Client: The target is a DUF7264 domain-containing protein from Actinomycetes: MLGWRAIHEDINLGQGDFIASRINPGGALPPGASAEIIWDTTPAPTTWTGAIDGDTVSWREEKEDVADIPHGTPFTAWLHYPNAETETDDDYEWIIGRGVRDPRP

The starting nanobody, numbered sequentially, is: EVQLVESGGGLVQPGGSLRLSCTASGMIPSSNRMGWYRQAPGNQRELAATILSNGDTSYADSVKGRFTISRDKNTVYLQMNSLKPEDTAVYYCHLRLFGYRPSNDQYWGQGTQVTVSS

Folding the sequences together gives this model.
């Protein structure tokens, strides 16, 4: 199959802080790379910026910020790679899904 | 419209220091990356350093330990120490915006010349 294909995966939105990490299967990210979870919130999108350490992207968001994301909100996790040849980023949809909040039992 | 204004270039001796600055004006979303690229004559433009709006920095191997990037909101600085002749280049400020905006999401300054020569 040609073209980049995003991973389809939901984010679990609980009552506490959000702490997660994801390994880039392509290896260490190059200098200047960035990774963001962008939520389709209204009136404006909400962005959670990932921390990069080698091949690992991690997110830590305080519970107050997690609570601001409604159940069912779509998101895209982006990878942005600098591209000196085009003088622009190469932008990849890494993960696409929705934030989900499980009902209490 | 977003505009970038760079300053701080010049001529210095090897081992010297310069500090570049760049201010982004206009409507700047809070989630962004600012940085410095450089281009020597006959070469492709290359990354020197970046800083995210959350303060996270990244450096090219060729400048690590000698250059320090910092920011104050929409103004980015590049402190260049222990300058070498191979650092001679035009330095361009770069701004990348993150979000759902459909318009242009990247902006470049006009460049400032840095020359390292005896």
């Amino acid at each position: 199959m040609l073209g980049w294909r995003a991973i389809h995966e939901d984010i679990n939105l609980g009552q506490g802080d959000f702490i997660a990490s994801r390994i880039n299967p392509g290896g260490a990210l190059p200098p200047g790379a960035s990774a963001e979870i962008i939520w389709d919130t209204t009136p404006a999108p909400t962005t959670w910026t990932g921390a990069i350490d080698g091949d690992t992207v991690s997110w830590r968001e305080e519970k107050e910020d997690v609570a601001d994301i409604p159940h069912g909100t779509p998101f895209t996790a982006w990878l942005h790679y600098p591209n000196a040849e085009t003088e622009t980023d190469d932008d990849y949809e890494w993960i696409i899904g929705r934030g989900v909040r499980d009902p209490r039992p | 419209e977003v505009q970038l204004v760079e300053s701080g270039g010049g001529l210095v001796q090897p081992g010297g220091s310069l500090r570049l600055s760049c201010t982004a004006s206009g409507m700047i979303p809070s989630s962004n990356r600012m940085g410095w690229y450089r281009q020597a004559p006959g070469n492709q433009r290359e990354l020197a350093a970046t800083i995210l709006s959350n303060g996270d920095t990244s450096y090219a191997d060729s400048v690590k330990g000698r250059f320090t990037i910092s920011r104050d909101k929409n103004t980015v600085y590049l402190q260049m120490n222990s300058l070498k002749p191979e650092d001679t280049a035009v330095y361009y400020c770069h701004l990348r915006l993150f979000g759902y905006r459909p318009s242009n999401d990247q902006y470049w300054g006009q460049g400032t010349q840095v020359t390292v020569s005896s």

Consultant: Every structure and outcome here is a computed prediction, with no binding measured.

Client: What happens with Thr50→Pro and Asp56→Lys in the binder's CDR2? Thr50 rests on target Gly32, while Asp56 grazes target Gly50 and Ala51.

Consultant: The pair is predicted to diminish binding, and no reliable pose emerges. Proline may distort the binder's strand, but the charge reversal could also be responsible.

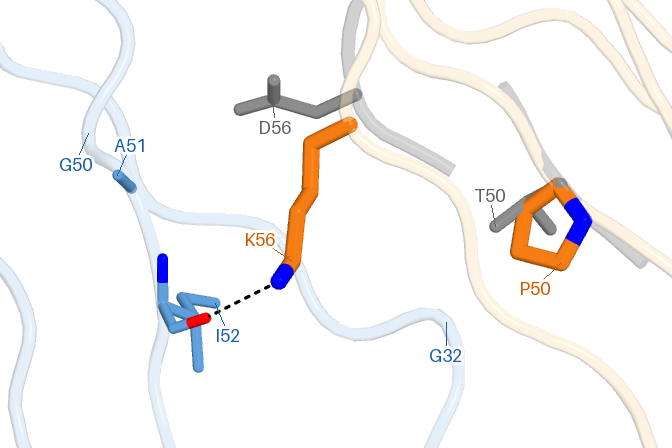
Thr50→Pro and Asp56→Lys near target Gly32, Gly50 and Ala51, with old side chains gray, new ones orange and target residues blue. The close-ups each come from a single predicted structure, whose polar contacts are dashed; a bond that most other predictions lack is treated as absent in the text.

Client: And Arg96→Ser in CDR3? The arginine lies against target His80 and forms salt bridges with Asp89 and Asp91.

Consultant: This is predicted to diminish binding sharply. The mutant has no convincing pose, probably because short, neutral serine cannot pair with those aspartates.

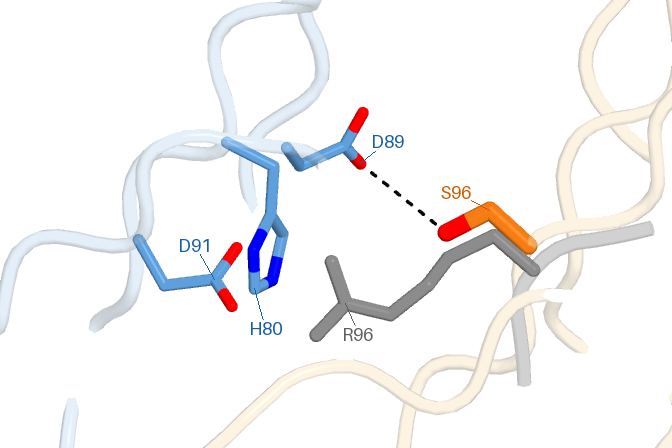
Arg96→Ser beside target His80, Asp89 and Asp91.

Client: How about Phe98→Tyr with Tyr100→Phe, also in CDR3? Phe98 contacts target Glu36 and His80, and Tyr100 contacts target Asp40.

Consultant: Together they are predicted to diminish binding greatly, leaving the pose uncertain. One ring gains a hydroxyl and the other loses one, and their effects cannot be separated here.

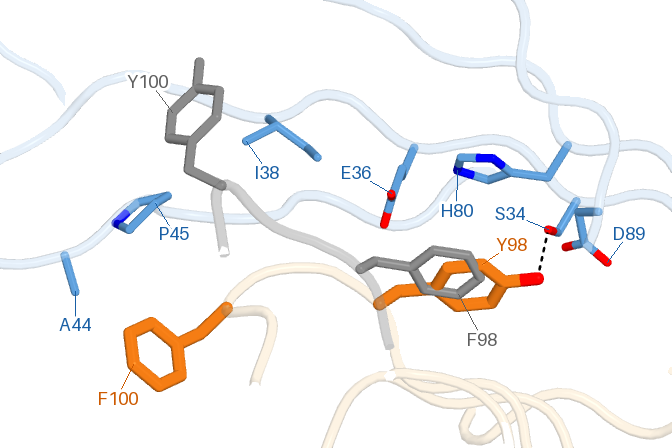
Phe98→Tyr and Tyr100→Phe near target Glu36, Ile38 and His80.

Client: Suppose Tyr100→Phe, at the contact with target Asp40, comes with Asp56→Val, at the fringe by target Gly50 and Ala51.

Consultant: That combination is predicted to diminish binding. Both replacements remove polar groups, but without a dependable pose I cannot say which matters.

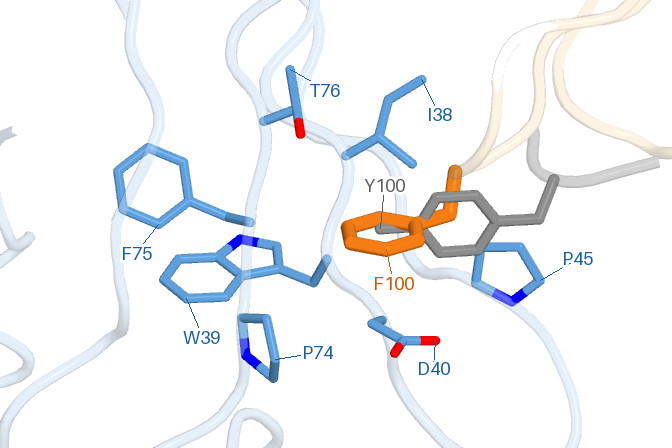
Tyr100→Phe near target Ile38, Trp39 and Asp40.

Client: What about Asp56→Glu alone, at that light contact with target Gly50 and Ala51?

Consultant: Predicted binding is essentially unchanged. The longer side chain keeps the negative charge and settles against Ala51, apparently to little benefit. The starting design remains the running best.

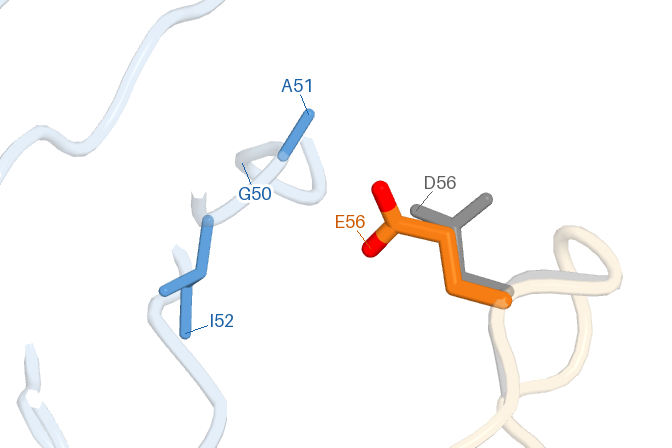
Asp56→Glu beside target Gly50, Ala51 and Ile52.

Client: Take Arg33→Lys with Phe98→Trp. In CDR1, Arg33 hydrogen-bonds to target Ser34 and the Gly32 backbone, and pairs with Asp89. Phe98 sits on target Glu36 and His80.

Consultant: The replacements are predicted to diminish binding severely, and no trustworthy pose forms. Lysine offers fewer hydrogen-bond donors and tryptophan needs more room, so either could contribute.

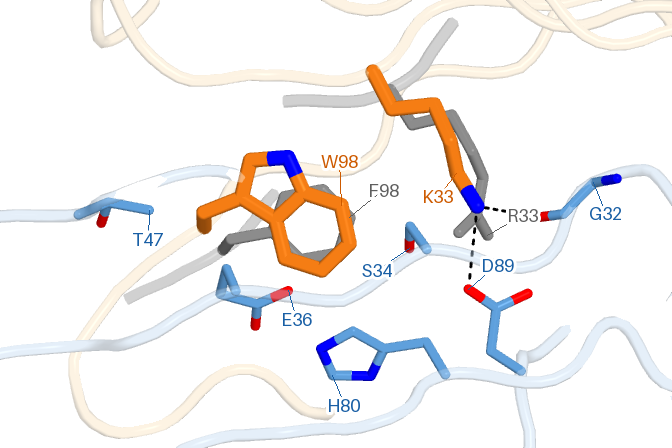
Arg33→Lys and Phe98→Trp near target Ser34, Glu36, His80 and Asp89.

Client: What of Ser58→Asp and Gly99→Asp? Ser58 in CDR2 hydrogen-bonds to the target's Gly32 backbone, and Gly99 in CDR3 skims target Ile38.

Consultant: They are predicted to diminish binding substantially. With the pose unresolved, I can only infer that extra negative charge suits this acidic target poorly, or that the serine's hydrogen bond is missed.

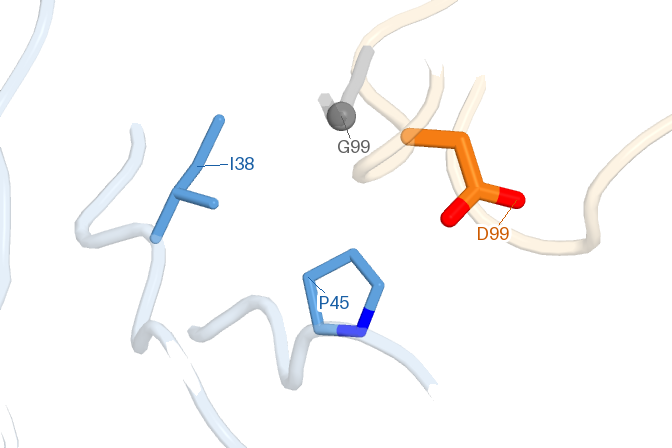
Gly99→Asp near target Ile38 and Pro45, with the mutant overlaid on the earlier design's pose.

Client: And Asn54→Thr with Ser58→His, both in CDR2? Asn54 brushes target Thr49, while Ser58 makes that bond to Gly32.

Consultant: Again the mutant is predicted to diminish binding sharply and lacks a credible pose. A small hydroxyl may fit best against the target backbone, although neither replacement of Ser58 comes alone.

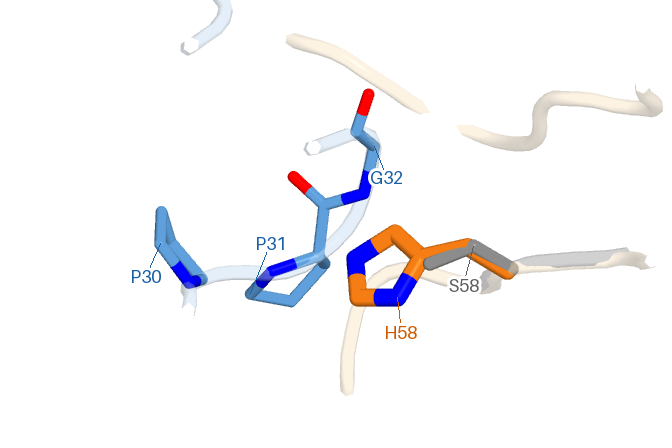
Ser58→His near target Pro30, Pro31 and Gly32, with the mutant overlaid on the earlier design's pose.

Client: How do Gly99→Arg and Tyr100→Phe fare? The glycine just reaches target Ile38, and the tyrosine leans on target Asp40.

Consultant: These are predicted to boost binding, and both carry forward into a new running best. Phe100 nestles against target Ile38, Trp39, Asp40, Pro74 and Phe75, a largely nonpolar patch, while Arg99 only grazes Ile38 and Trp78. Since Phe100 also appears in two poorer mutants, its context probably matters. Arginine may help through general attraction to the acidic surface.

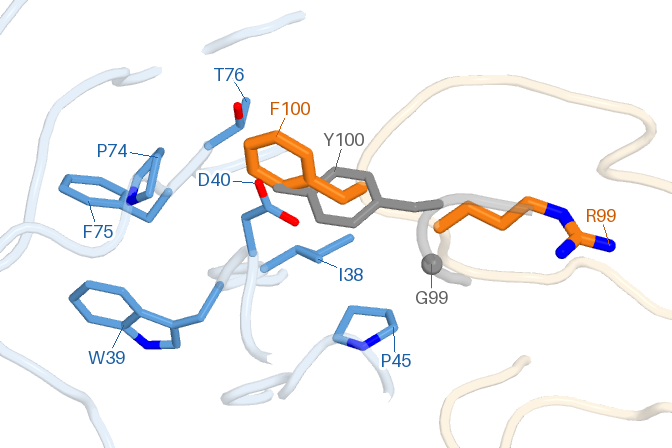
Gly99→Arg and Tyr100→Phe near target Ile38, Trp39, Asp40, Pro74 and Phe75.

Client: On that background, what does Arg96→Asn do? Arg96 now hydrogen-bonds to target His80 and still bridges Asp89 and Asp91.

Consultant: It is predicted to diminish binding heavily. No firm pose remains, suggesting that a polar amide cannot stand in for a long, positive side chain.

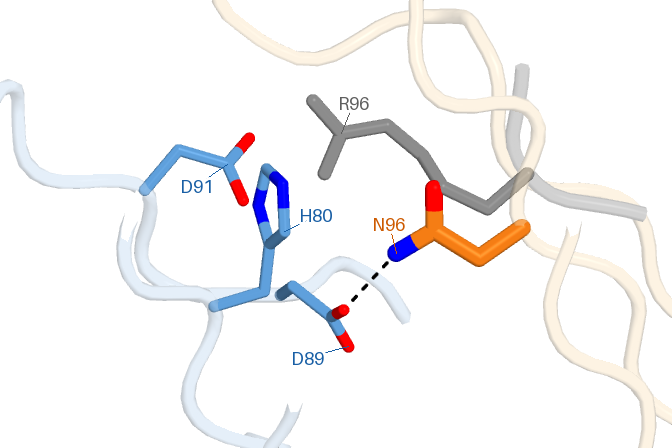
Arg96→Asn beside target His80, Asp89 and Asp91.

Client: And Arg96→Lys, facing the same histidine and aspartates?

Consultant: Lysine is predicted to boost binding and joins the running best. It keeps both salt bridges and lies against His80 and Asp89. Its slimmer tip may fit more easily, though the contacts do not clearly explain the gain.

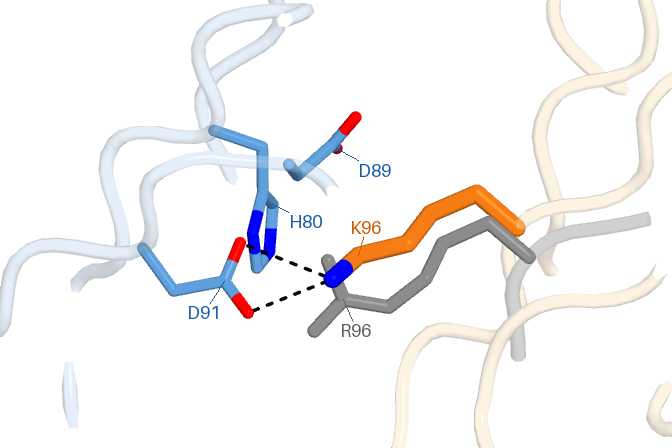
Arg96→Lys beside target His80, Asp89 and Asp91.

Client: Consider Ser31→His in CDR1 with Asn54→Gln. Ser31 rests on target Thr47, and Asn54 has slight contact with target Thr49.

Consultant: The change is predicted to diminish binding. Yet His31 still meets Thr47, Gln54 sits more closely on Thr49, and binder Phe100 gains a backbone hydrogen bond to target Trp78. These contacts do not account for the loss.

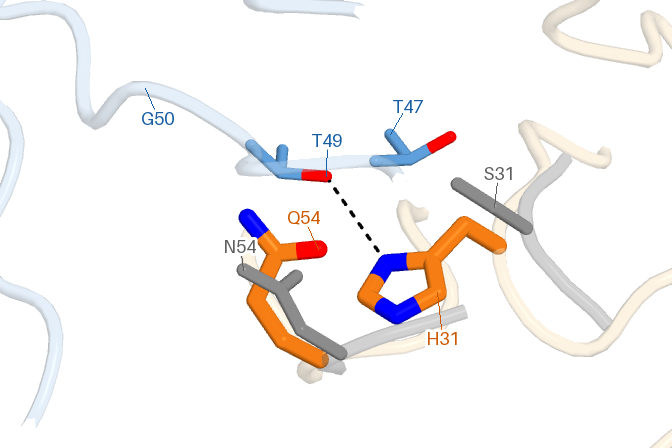
Ser31→His and Asn54→Gln near target Thr47, Thr49 and Gly50.

Client: What about Tyr59→Trp in CDR2 and Arg101→Lys in CDR3? Tyr59 hardly reaches target Pro31, and Arg101 has no lasting target contact.

Consultant: Predicted binding stays about level, and neither is kept. Trp59 remains marginal and Lys101 finds no steady partner, as expected for conservative replacements outside the interface core.

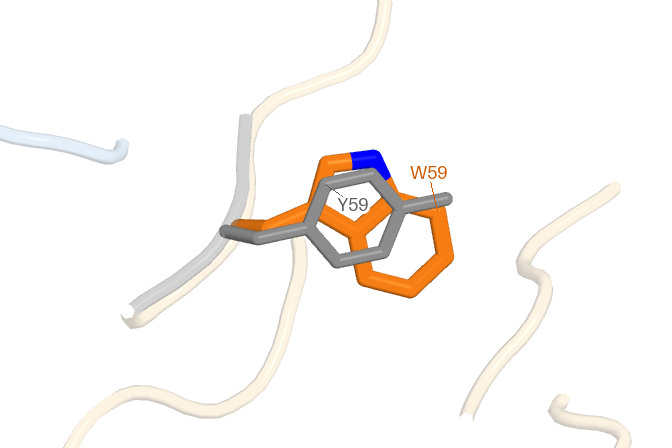
Tyr59→Trp, with no target residue close enough to be drawn.

Client: How about Leu52→Phe with Phe100→Met? Leu52 in CDR2 covers target Ser34, and Phe100 occupies the patch around target Ile38 and Phe75.

Consultant: This mutant is predicted to diminish binding markedly, with no reliable pose. A ring may crowd Ser34, or flexible methionine may cover the patch less well than a flat aromatic group.

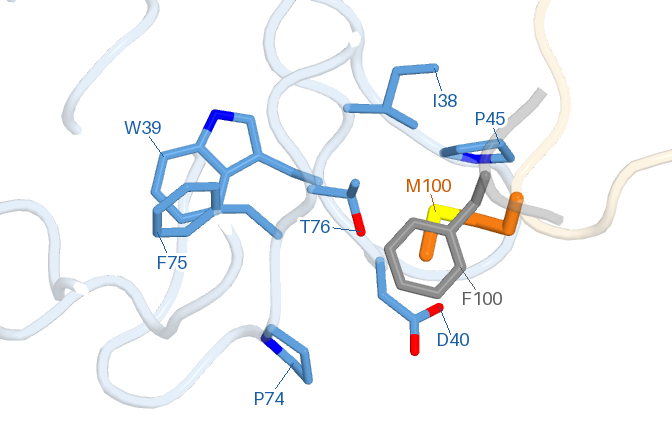
Phe100→Met near target Ile38, Trp39, Pro74 and Phe75.

Client: What if Lys96→Arg and Arg99→Gly restore those starting residues? Lys96 bridges target Asp89 and Asp91, while Arg99 lightly touches target Ile38 and Trp78.

Consultant: The reversal is predicted to diminish binding greatly, and the pose becomes uncertain. What remains is the start plus Phe100. That sequence does have a pose when Arg99 is added, so Arg99 seems to matter more than its sparse contacts suggest.

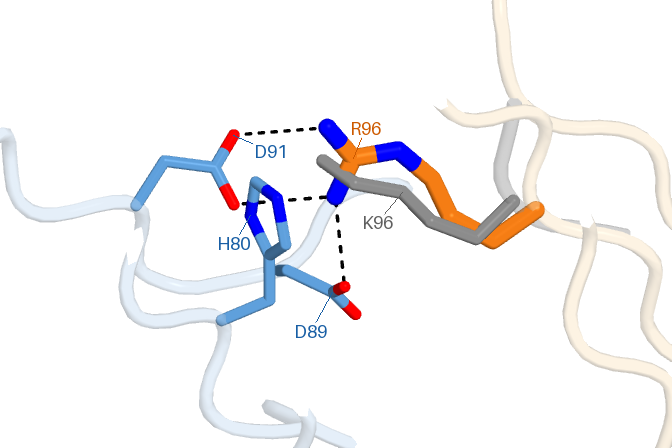
Lys96→Arg beside target His80, Asp89 and Asp91.

Client: And Arg33→Lys with Phe98→Met? Arg33 links target Gly32, Ser34 and Asp89, and Phe98 lies on target Glu36 and His80.

Consultant: Jointly they are predicted to diminish binding. Both new residues keep those partners, but binder Lys96 loses its salt bridge to Asp89. The replacements may disturb the charge network around that aspartate, which binder positions 33 and 96 share.

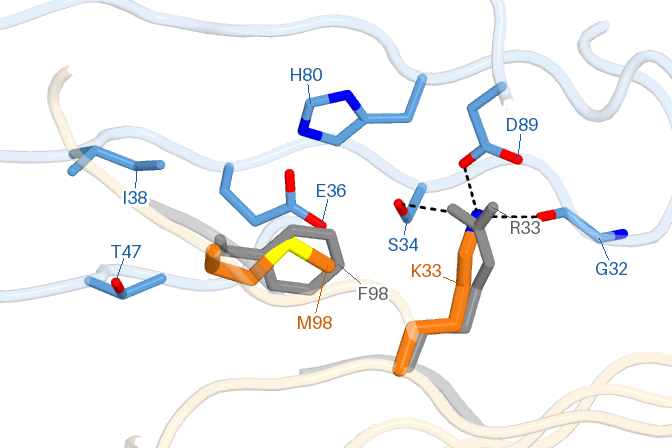
Arg33→Lys and Phe98→Met near target Ser34, Glu36, His80 and Asp89.

Client: What follows from Phe100→Trp and Gln106→His? Phe100 sits in the Ile38 and Phe75 patch. Gln106 in CDR3 contacts target Thr88 and Asp89, hydrogen-bonding to the latter's backbone.

Consultant: The two are predicted to boost binding, and both enter the running best. Trp100 keeps the phenylalanine's partners and also reaches target Pro45, while His106 preserves the glutamine's contacts. The broader ring is a plausible reason, but neither replacement appears alone.

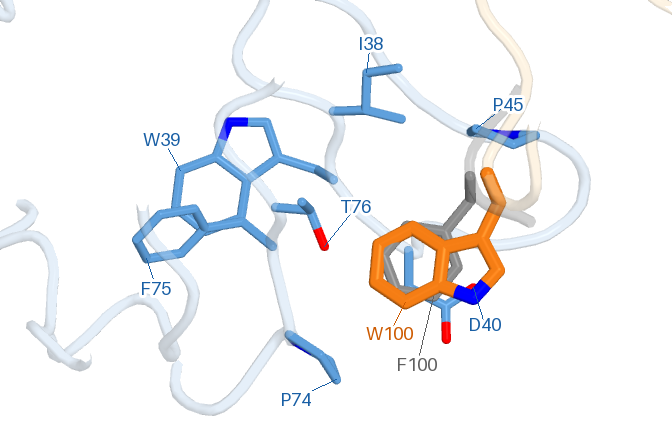
Phe100→Trp near target Ile38, Trp39, Pro45, Pro74 and Phe75.

Client: And Lys96→Ser with Pro102→Val? Lys96 meets target His80 and both aspartates, and Pro102 in CDR3 rests on target Trp78.

Consultant: They are predicted to diminish binding steeply, leaving no dependable pose. Losing the charge at 96 is probably enough, given the earlier serine mutant, so valine's effect is unclear.

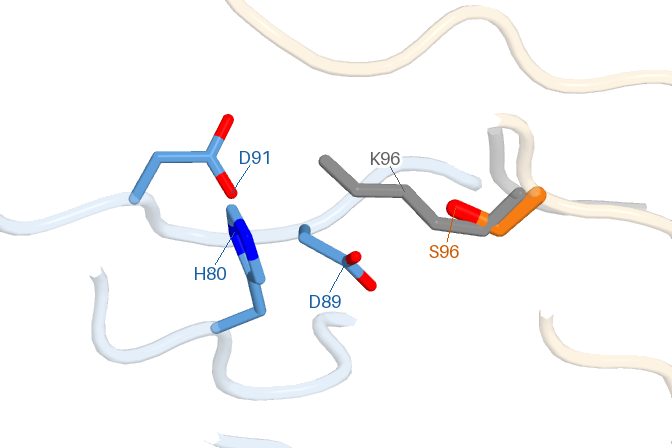
Lys96→Ser beside target His80, Asp89 and Asp91.

Client: Which design is best overall?

Consultant: The one carrying Arg96→Lys, Gly99→Arg, Tyr100→Trp and Gln106→His, all in CDR3. It has a confidently modelled interface and is predicted to bind far better than the start.

Its sequence is: EVQLVESGGGLVQPGGSLRLSCTASGMIPSSNRMGWYRQAPGNQRELAATILSNGDTSYADSVKGRFTISRDKNTVYLQMNSLKPEDTAVYYCHLKLFRWRPSNDHYWGQGTQVTVSS

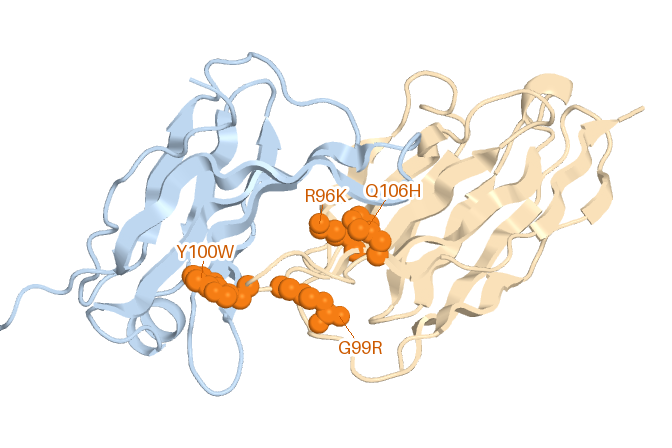
The whole final complex, with the target pale blue, the binder pale orange and side chains differing from the start as orange spheres.

Client: So what does this target want from a binder?

Consultant: The predictions favor positive charge at target Asp89 and Asp91. Binder position 96 needs a long, basic side chain, preferably lysine, with Arg33 also engaging Asp89. They favor a large aromatic residue at 100, over the patch including target Ile38, Trp39, Pro45, Pro74 and Phe75, together with arginine at 99.

Around that core, the best design keeps binder Phe98 on target Glu36 and His80, Leu52 on Ser34, Pro102 on Trp78, and the small Thr50 and Ser58 against Gly32. Binder His106 bonds to the Asp89 backbone, while framework Arg45 and Trp108 hold target Glu87.

The clearest thing to avoid is a short, neutral residue at 96. The predictions also disfavor mutants with added acids at 58 and 99, bulkier residues at 52 or 58, or replacements at 33 and 98, though that evidence comes from paired changes. Conservative replacements at 56, 59 and 101 make little predicted difference.